Shaping a nanobody against a bacterial C_GCAxxG_C_C family protein

A surface that mixes nonpolar patches with charges poses a double problem: a binder must cover the greasy atoms without stranding charged groups away from water or a partner. This site on a bacterial C_GCAxxG_C_C family protein is such a surface. Its helices and loops place leucine, valine, proline and tryptophan alongside arginine and glutamate.

Target sequence: MSTTEIQSERDEKIKDCLIKSRNCAQTSFAILQEQFGLDGDRVLKALTAFPGIALRCETCGAVTGGMMALGLVFGREELDDEQGFQTALVAARTFCQRFEQELGSTMCGDIQESKFGRKFDLVDPEQLAAWEAANPVDKCSAVVSTGVRIAAEIIAESRQG

Starting nanobody: QVQLQESGGGLVQAGGSLRLSCAASGSIFGFLYMGWYRQAPGKEREFVAAINFLGKTGYADSVKGRFTISRDNAKNTVYLQMNSLKPEDTAVYYCAVRRGPFGPADYWGQGTQVTVSS

Folding the sequences together gives this model.
């Protein structure tokens, strides 16, 4: 199966999962969890309120979900493991740099401004209605796909030695 | 799971009033909002009004000033007071709840018919 075919199948899974879960952070993590066999059901649960940090237009859920997957791969289990901290930090910084290069920011509000021309307070009923009219699934699934691909690339690069 | 049951629809003369109710089976605490949509024959479903978990309300421009949404958390019920009704308000009114910002509403009621005669 070609790289393009693998990305296409994953992108469809991402869109389906985003529609079902209504959650970009959990979708990002769940797709990476499946692809890499990550033992992270408790992490998935903990990510429940992470889209935009409680829908406040802060850190994008694709970033928080992706970074949790990177944490399961590169993270330390002992708090005094300084080398483990630096390894995870390098992976996380690399993720954020690549994400910013492609999308301009890791902040949900900035990404919304770029993709929609405005920010939305999604707990405000009128702004949510405007959001529904703006085709948010296609735009947000593209953001999630970008984050998932970047995280997957970082994991794959680390395993190539 | 949440089930939604609308009531209060019917036939009314133009200028009249109706009050719709939507009772939810189960707690509505975890929903971002509950609201009302309507669909006239041959038209697409459109947003009417919603109230969020903090009590903030929102309305379509076509109903502002005439319709009022409210809720009673103890009864898990949302109300739509419709005043100064016009024939163009004729539609099936659907209650809906939403947990998150993506995709269609999570749960829909069966709908209640509102008919406004001139």
């Amino acid at each position: 199966m070609s790289t393009t075919e693998i990305q296409s199948e994953r992108d469809e899974k991402i869109k389906d999962c985003l529609i079902k879960s209504r959650n970009c952070a959990q979708t990002s993590f769940a797709i990476l969890q499946e692809q890499f066999g990550l033992d992270g059901d408790r992490v998935l649960k903990a990510l429940t309120a992470f889209p935009g940090i409680a829908l406040r237009c802060e850190t994008c859920g694709a970033v928080t979900g992706g970074m949790m997957a990177l944490g399961l791969v590169f993270g330390r289990e002992e708090l005094d493991d300084e080398q483990g901290f630096q390894t995870a930090l390098v992976a996380a910084r690399t993720f954020c740099q690549r994400f910013e290069q492609e999308l301009g920011s890791t902040m949900c509000g900035d990404i919304q401004e770029s993709k929609f021309g405005r920010k939305f307070d999604l707990v405000d009923p009128e702004q949510l209605a405007a959001w529904e009219a703006a085709n948010p699934v296609d735009k947000c699934s593209a953001v999630v796909s970008t984050g998932v691909r970047i995280a997957a690339e970082i994991i794959a690069e680390s395993r190539q030695g | 799971q949440v089930q939604l049951q609308e009531s209060g629809g019917g036939l009314v003369q133009a200028g009249g009033s109706l009050r719709l109710s939507c009772a939810a089976s189960g707690s509505i605490f975890g929903f971002l909002y509950m609201g009302w949509y309507r669909q006239a024959p041959g038209k697409e479903r459109e947003f009417v009004a919603a109230i969020n978990f903090l009590g903030k309300t929102g309305y379509a421009d076509s109903v502002k000033g005439r319709f009022t949404i409210s809720r009673d958390n103890a009864k898990n019920t949302v109300y739509l007071q419709m005043n100064s009704l016009k024939p163009e308000d004729t539609a099936v009114y659907y209650c809906a709840v939403r947990r998150g910002p993506f995709g269609p509403a999570d749960y829909w009621g069966q709908g209640t018919q509102v008919t406004v005669s001139s």

Every structure and outcome here is a computed prediction, and binding has not been measured. Residues are numbered sequentially along each chain, not by an antibody scheme. CDR1, CDR2 and CDR3 are the nanobody's variable loops, supported by its framework. Each round modifies the current lead, the best design so far, and is compared with it.

Round 1 makes the substitution P104V in CDR3, and the design ranks worse. The backbone of P104 hydrogen bonds to target R22, whereas the valine variant cannot be placed reliably on the target. Proline's ring restricts the backbone, so it may hold this loop in a useful shape. Proline stays.

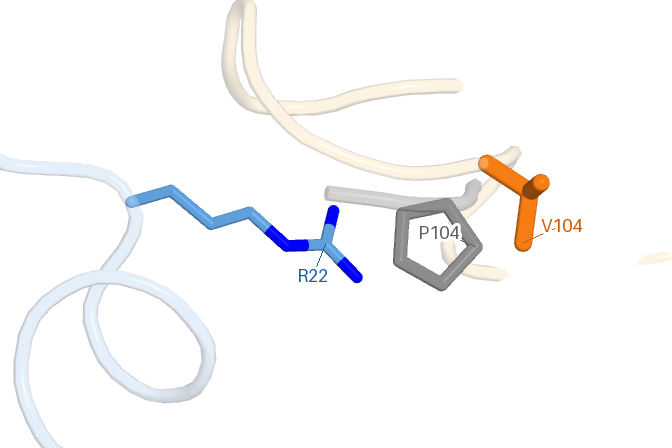
P104V beside target R22, with the old side chain in gray, the new one in orange and target residues in blue. These views use one predicted model apiece and draw its polar contacts as dashes; the text counts only contacts that most of the models share.

Round 2 combines N52A and Y59F in CDR2 with F102S in CDR3, and the set is predicted to be damaging. In the current lead, N52 hydrogen bonds to the backbone of target V123 and rests on P125, the backbone of binder Y59 bonds to target E126, and binder F102 nestles among target L18, R22, W131 and C140. Removing an amide and a large ring could well be costly, but the variant has no dependable binding geometry, and no single substitution can be blamed. All three are dropped.

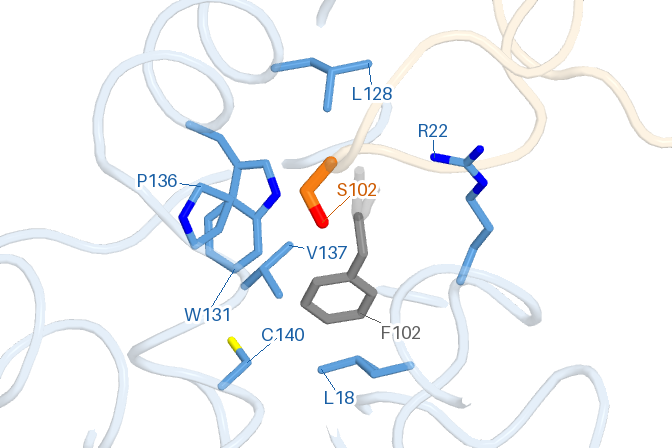
F102S, overlaid on the earlier design's pose, near target L18, R22, W131 and C140.

Round 3 tries D106Q in CDR3, and the modelled interface deteriorates. D106 forms a salt bridge with target R22. Glutamine can hydrogen bond but has no charge to balance the arginine, which is a likely explanation, although the variant's contacts are uncertain. The starting design remains the current lead.

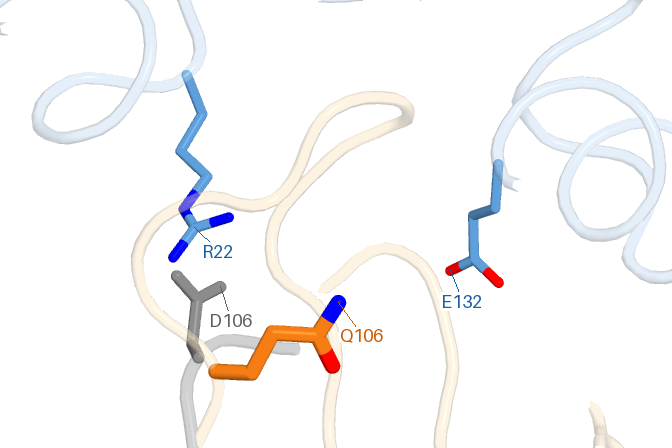
D106Q, overlaid on the earlier design's pose, with target R22 and E132.

In round 4, F102Y in CDR3 ranks better. Tyrosine lies against target L18, R22, W131 and C140 as phenylalanine does, and keeps the backbone hydrogen bond to R22. Elsewhere, binder R99 comes near target R22, an approach of like charges that would not normally help. The added hydroxyl may suit a partly polar setting, but the contacts do not explain the gain. Y102 is carried forward.

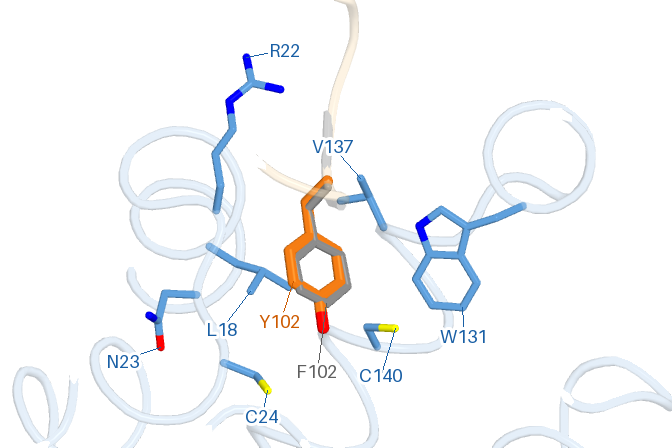
F102Y among target L18, R22, N23, W131 and C140.

Round 5 changes the next CDR3 residue with G103S, which ranks far worse. G103 only grazes target R22 and V137, and the serine variant finds no convincing placement. Glycine may matter here because it permits a backbone turn or a close approach that a side chain hinders. It is retained.

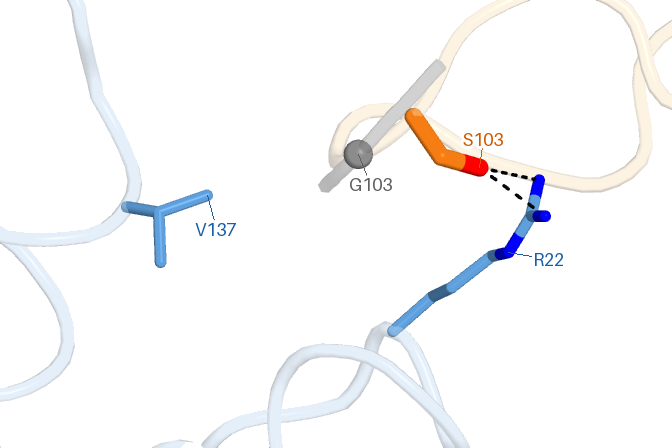
G103S with target R22 and V137.

Round 6 introduces A50I in CDR2, and the modelled interface deteriorates sharply. A50 makes only light contact with target P125. The variant's position is unresolved, but a bulky, branched isoleucine plausibly crowds that proline: light contact need not mean spare room. Alanine stays.

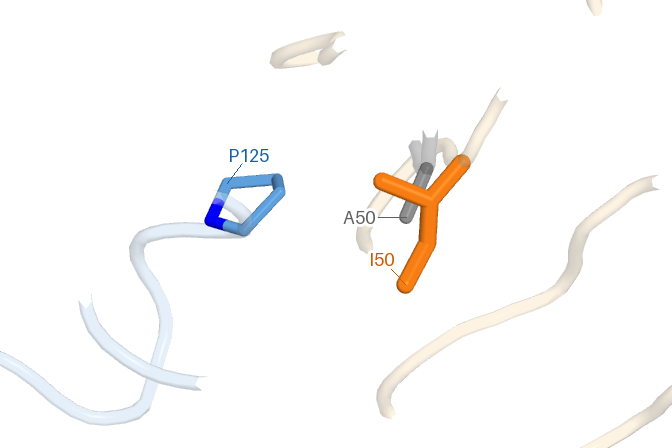
A50I next to target P125.

In round 7, G58N in CDR2 is predicted to be very damaging. G58 brushes target P125 and E126, and with asparagine no reliable complex emerges. A side chain may obstruct the approach to this helix or disturb the nanobody's own backbone. The substitution is discarded.

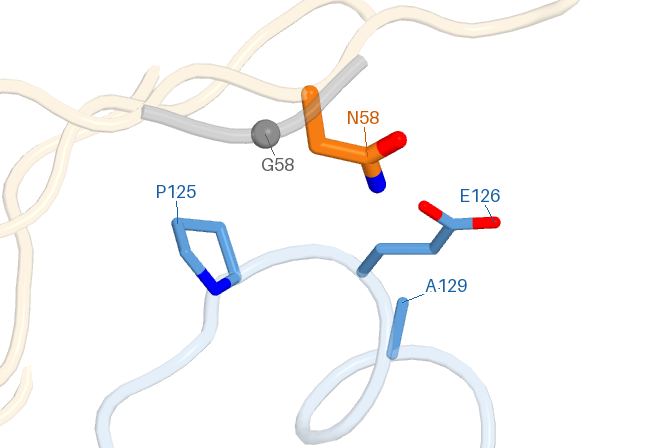
G58N facing target P125, E126 and A129.

Round 8 makes Y33E in CDR1, and the modelled interface improves. In the current lead, Y33 hydrogen bonds to the backbone of target L122, V123 and D124 and lies against V123, P125 and L128. Glutamate keeps only the L128 contact. Meanwhile binder N52 settles onto target P125, and the backbone of binder G103 gains a hydrogen bond to target E132 as framework Y37 loses one. The smaller side chain may let its neighbors seat better, so a residue's own contacts are an incomplete guide to its worth. E33 joins the current lead.

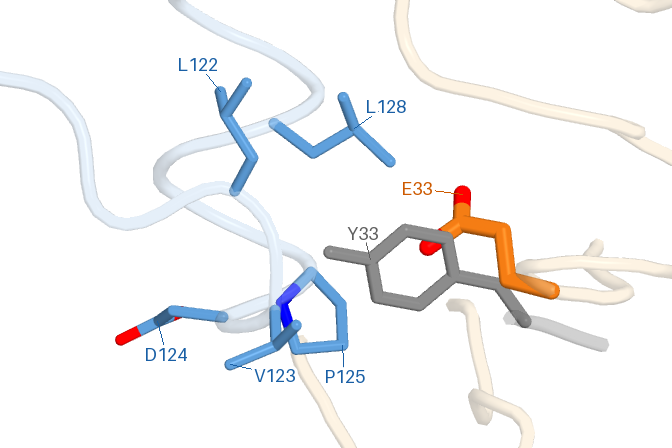
Y33E with target L122, V123, D124, P125 and L128.

Round 9 tests the reversal Y102F in CDR3, which ranks worse. Both rings touch target L18, R22, W131 and C140, and both residues bond to R22 through their backbone. However, a backbone hydrogen bond that Y102 now makes to target E132 disappears. Since that bond does not use the hydroxyl, tyrosine may act indirectly by positioning the loop. Preferred in two backgrounds, it stays.

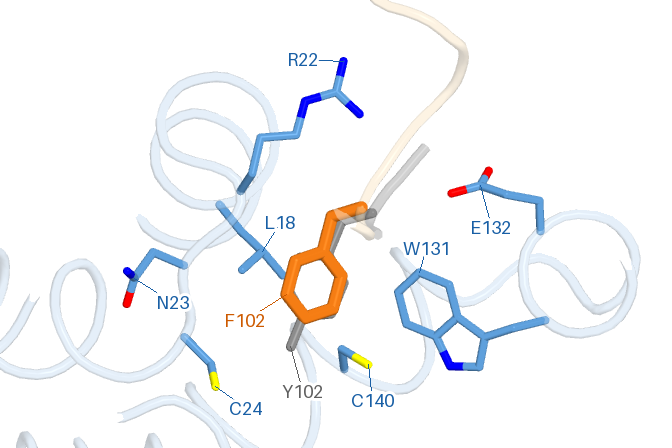
Y102F among target L18, R22, W131, E132 and C140.

Round 10 brings together L32F and M34V in CDR1 and R99K in CDR3, a combination predicted to be advantageous. F32 keeps leucine's contact with target L128 and also reaches L55. Neither residue at binder position 34 touches the target steadily. R99 hydrogen bonds to the backbone of target K20 but sits near the positive R22, whereas lysine only skims both. Binder L54 gains contact with target V123, while binder E33 and P101 stop packing against target L128 and W131, respectively. Broader nonpolar coverage and reduced repulsion are both plausible causes, but they cannot be separated. All three substitutions are kept.

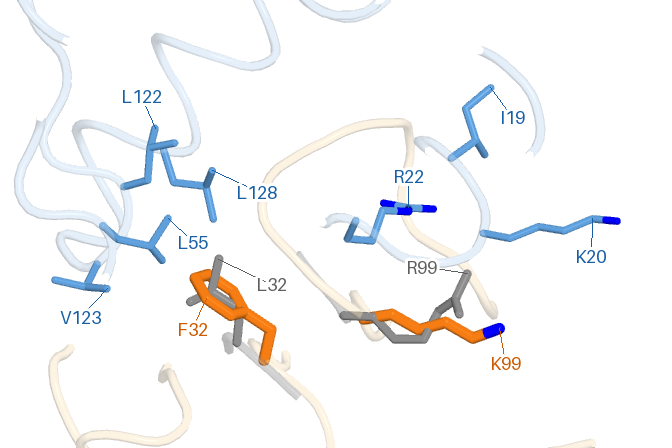
L32F and R99K with target K20, R22, L55 and L128.

In round 11, E33W in CDR1 is predicted to be tolerated, ranking about the same. E33 by now has only glancing contact with target P125 and L128. Tryptophan presses on both and hydrogen bonds to the backbone of P125, and framework F47 gains contact with target E126. In exchange, binder F53 and L54 leave target V123, binder Y59 loses its bond to target E126, and binder D61 approaches that same negative residue. Gains and losses appear to cancel, and the current lead keeps E33.

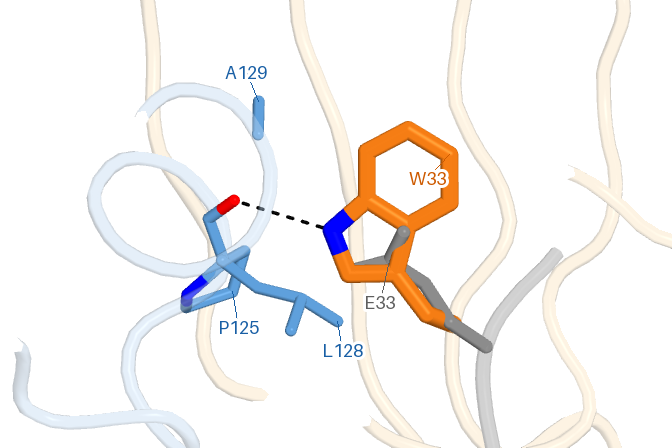
E33W with target P125, L128 and A129.

Round 12 makes N52F in CDR2, and the design ranks far worse. N52 hydrogen bonds to the backbone of target V123 while touching P125. Phenylalanine's ring cannot supply that bond and needs more room, either of which could explain why the variant has no well-defined position on the target. Asparagine remains.

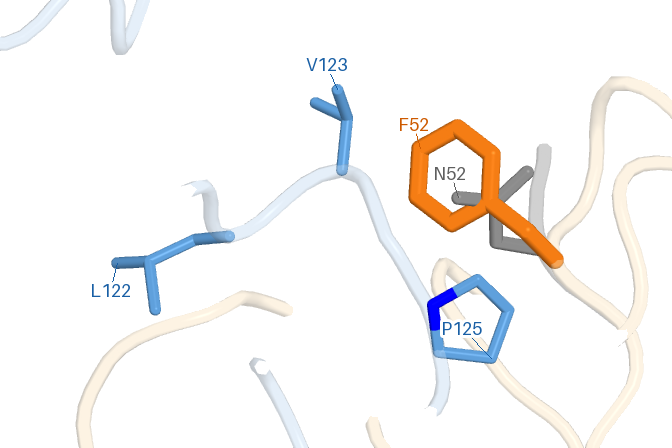
N52F near target L122, V123 and P125.

With P104G in CDR3, the modelled interface deteriorates in round 13. Glycine preserves the backbone hydrogen bond to target R22, so the contacts do not account for the decline. Because valine also fares worse here, a reasonable inference is that proline contributes by constraining the loop. P104 is kept.

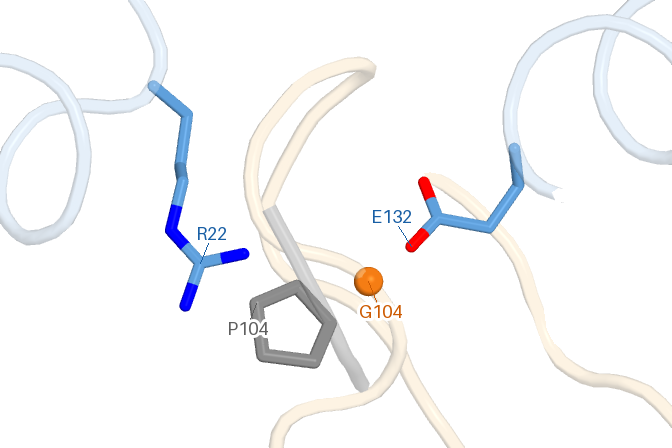
P104G with target R22 and E132.

Round 14 tries F29S in CDR1, which ranks better. Neither residue makes a lasting contact with the target, so the interface offers no direct explanation. An effect on the shape of CDR1 is possible. S29 enters the current lead.

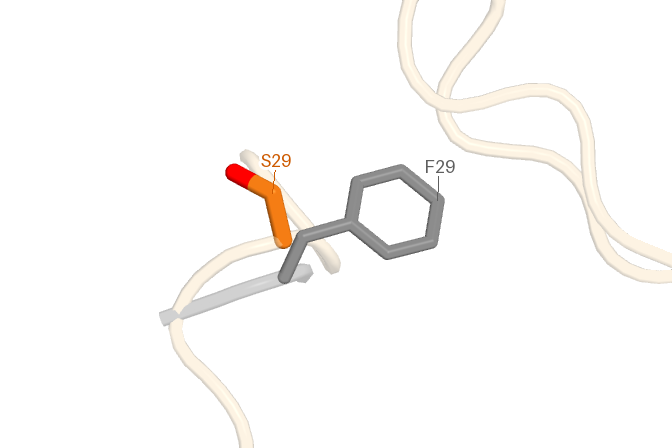
F29S, with no target residue close enough to be drawn.

In round 15, G58M in CDR2 is predicted to be strongly damaging. Methionine lies against target P125 and E126, which glycine hardly reaches. Yet binder F47 loses contact with target A129, binder N52 with target P125, and binder Y59 loses its backbone bond to target E126. Together with G58N, this suggests that a side chain here, polar or nonpolar, upsets the fit of the surrounding surface. Glycine stays.

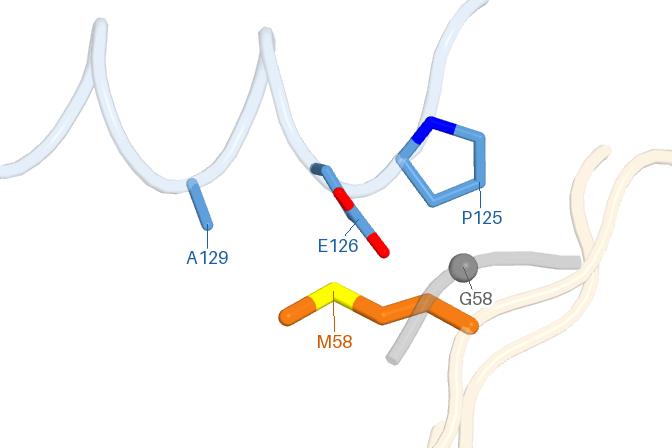
G58M facing target P125, E126 and A129.

The best design overall is the one from round 14. It carries F29S, L32F, Y33E, M34V, R99K and F102Y, ranks far better than the start, and has a confidently predicted interface.

Final nanobody: QVQLQESGGGLVQAGGSLRLSCAASGSISGFFEVGWYRQAPGKEREFVAAINFLGKTGYADSVKGRFTISRDNAKNTVYLQMNSLKPEDTAVYYCAVRKGPYGPADYWGQGTQVTVSS

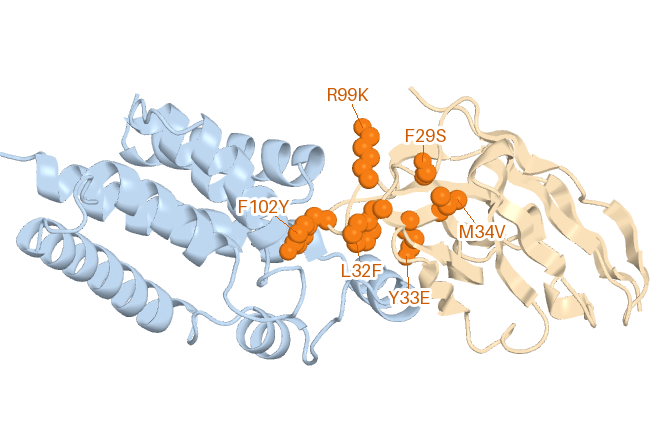
The whole final complex, with the target in pale blue, the binder in pale orange and side chains that differ from the start as orange spheres.

The predictions favor a CDR3 organized around target R22. An aromatic ring at binder position 102, preferably tyrosine, meets target L18, R22, N23, W131 and C140, supported by glycine at 103, proline at 104 and a negative charge at 106 of the binder. The final model also pairs binder R98 and K64 with target E132 and E126, although neither pairing is tested by substitution.

Along target V123 to A129, the predictions favor a close fit: a compact hydrogen-bonding asparagine at binder position 52, a small alanine at 50 and glycine at 58. Phenylalanine at 32 spans target L55 and L128, though its benefit is seen only in combination. Binder position 33 accepts glutamate or tryptophan, and serine is preferred to phenylalanine at 29. The changes to avoid are added bulk at 50, 52, 58 or 103, replacement of P104, and removal of the charge that faces target R22.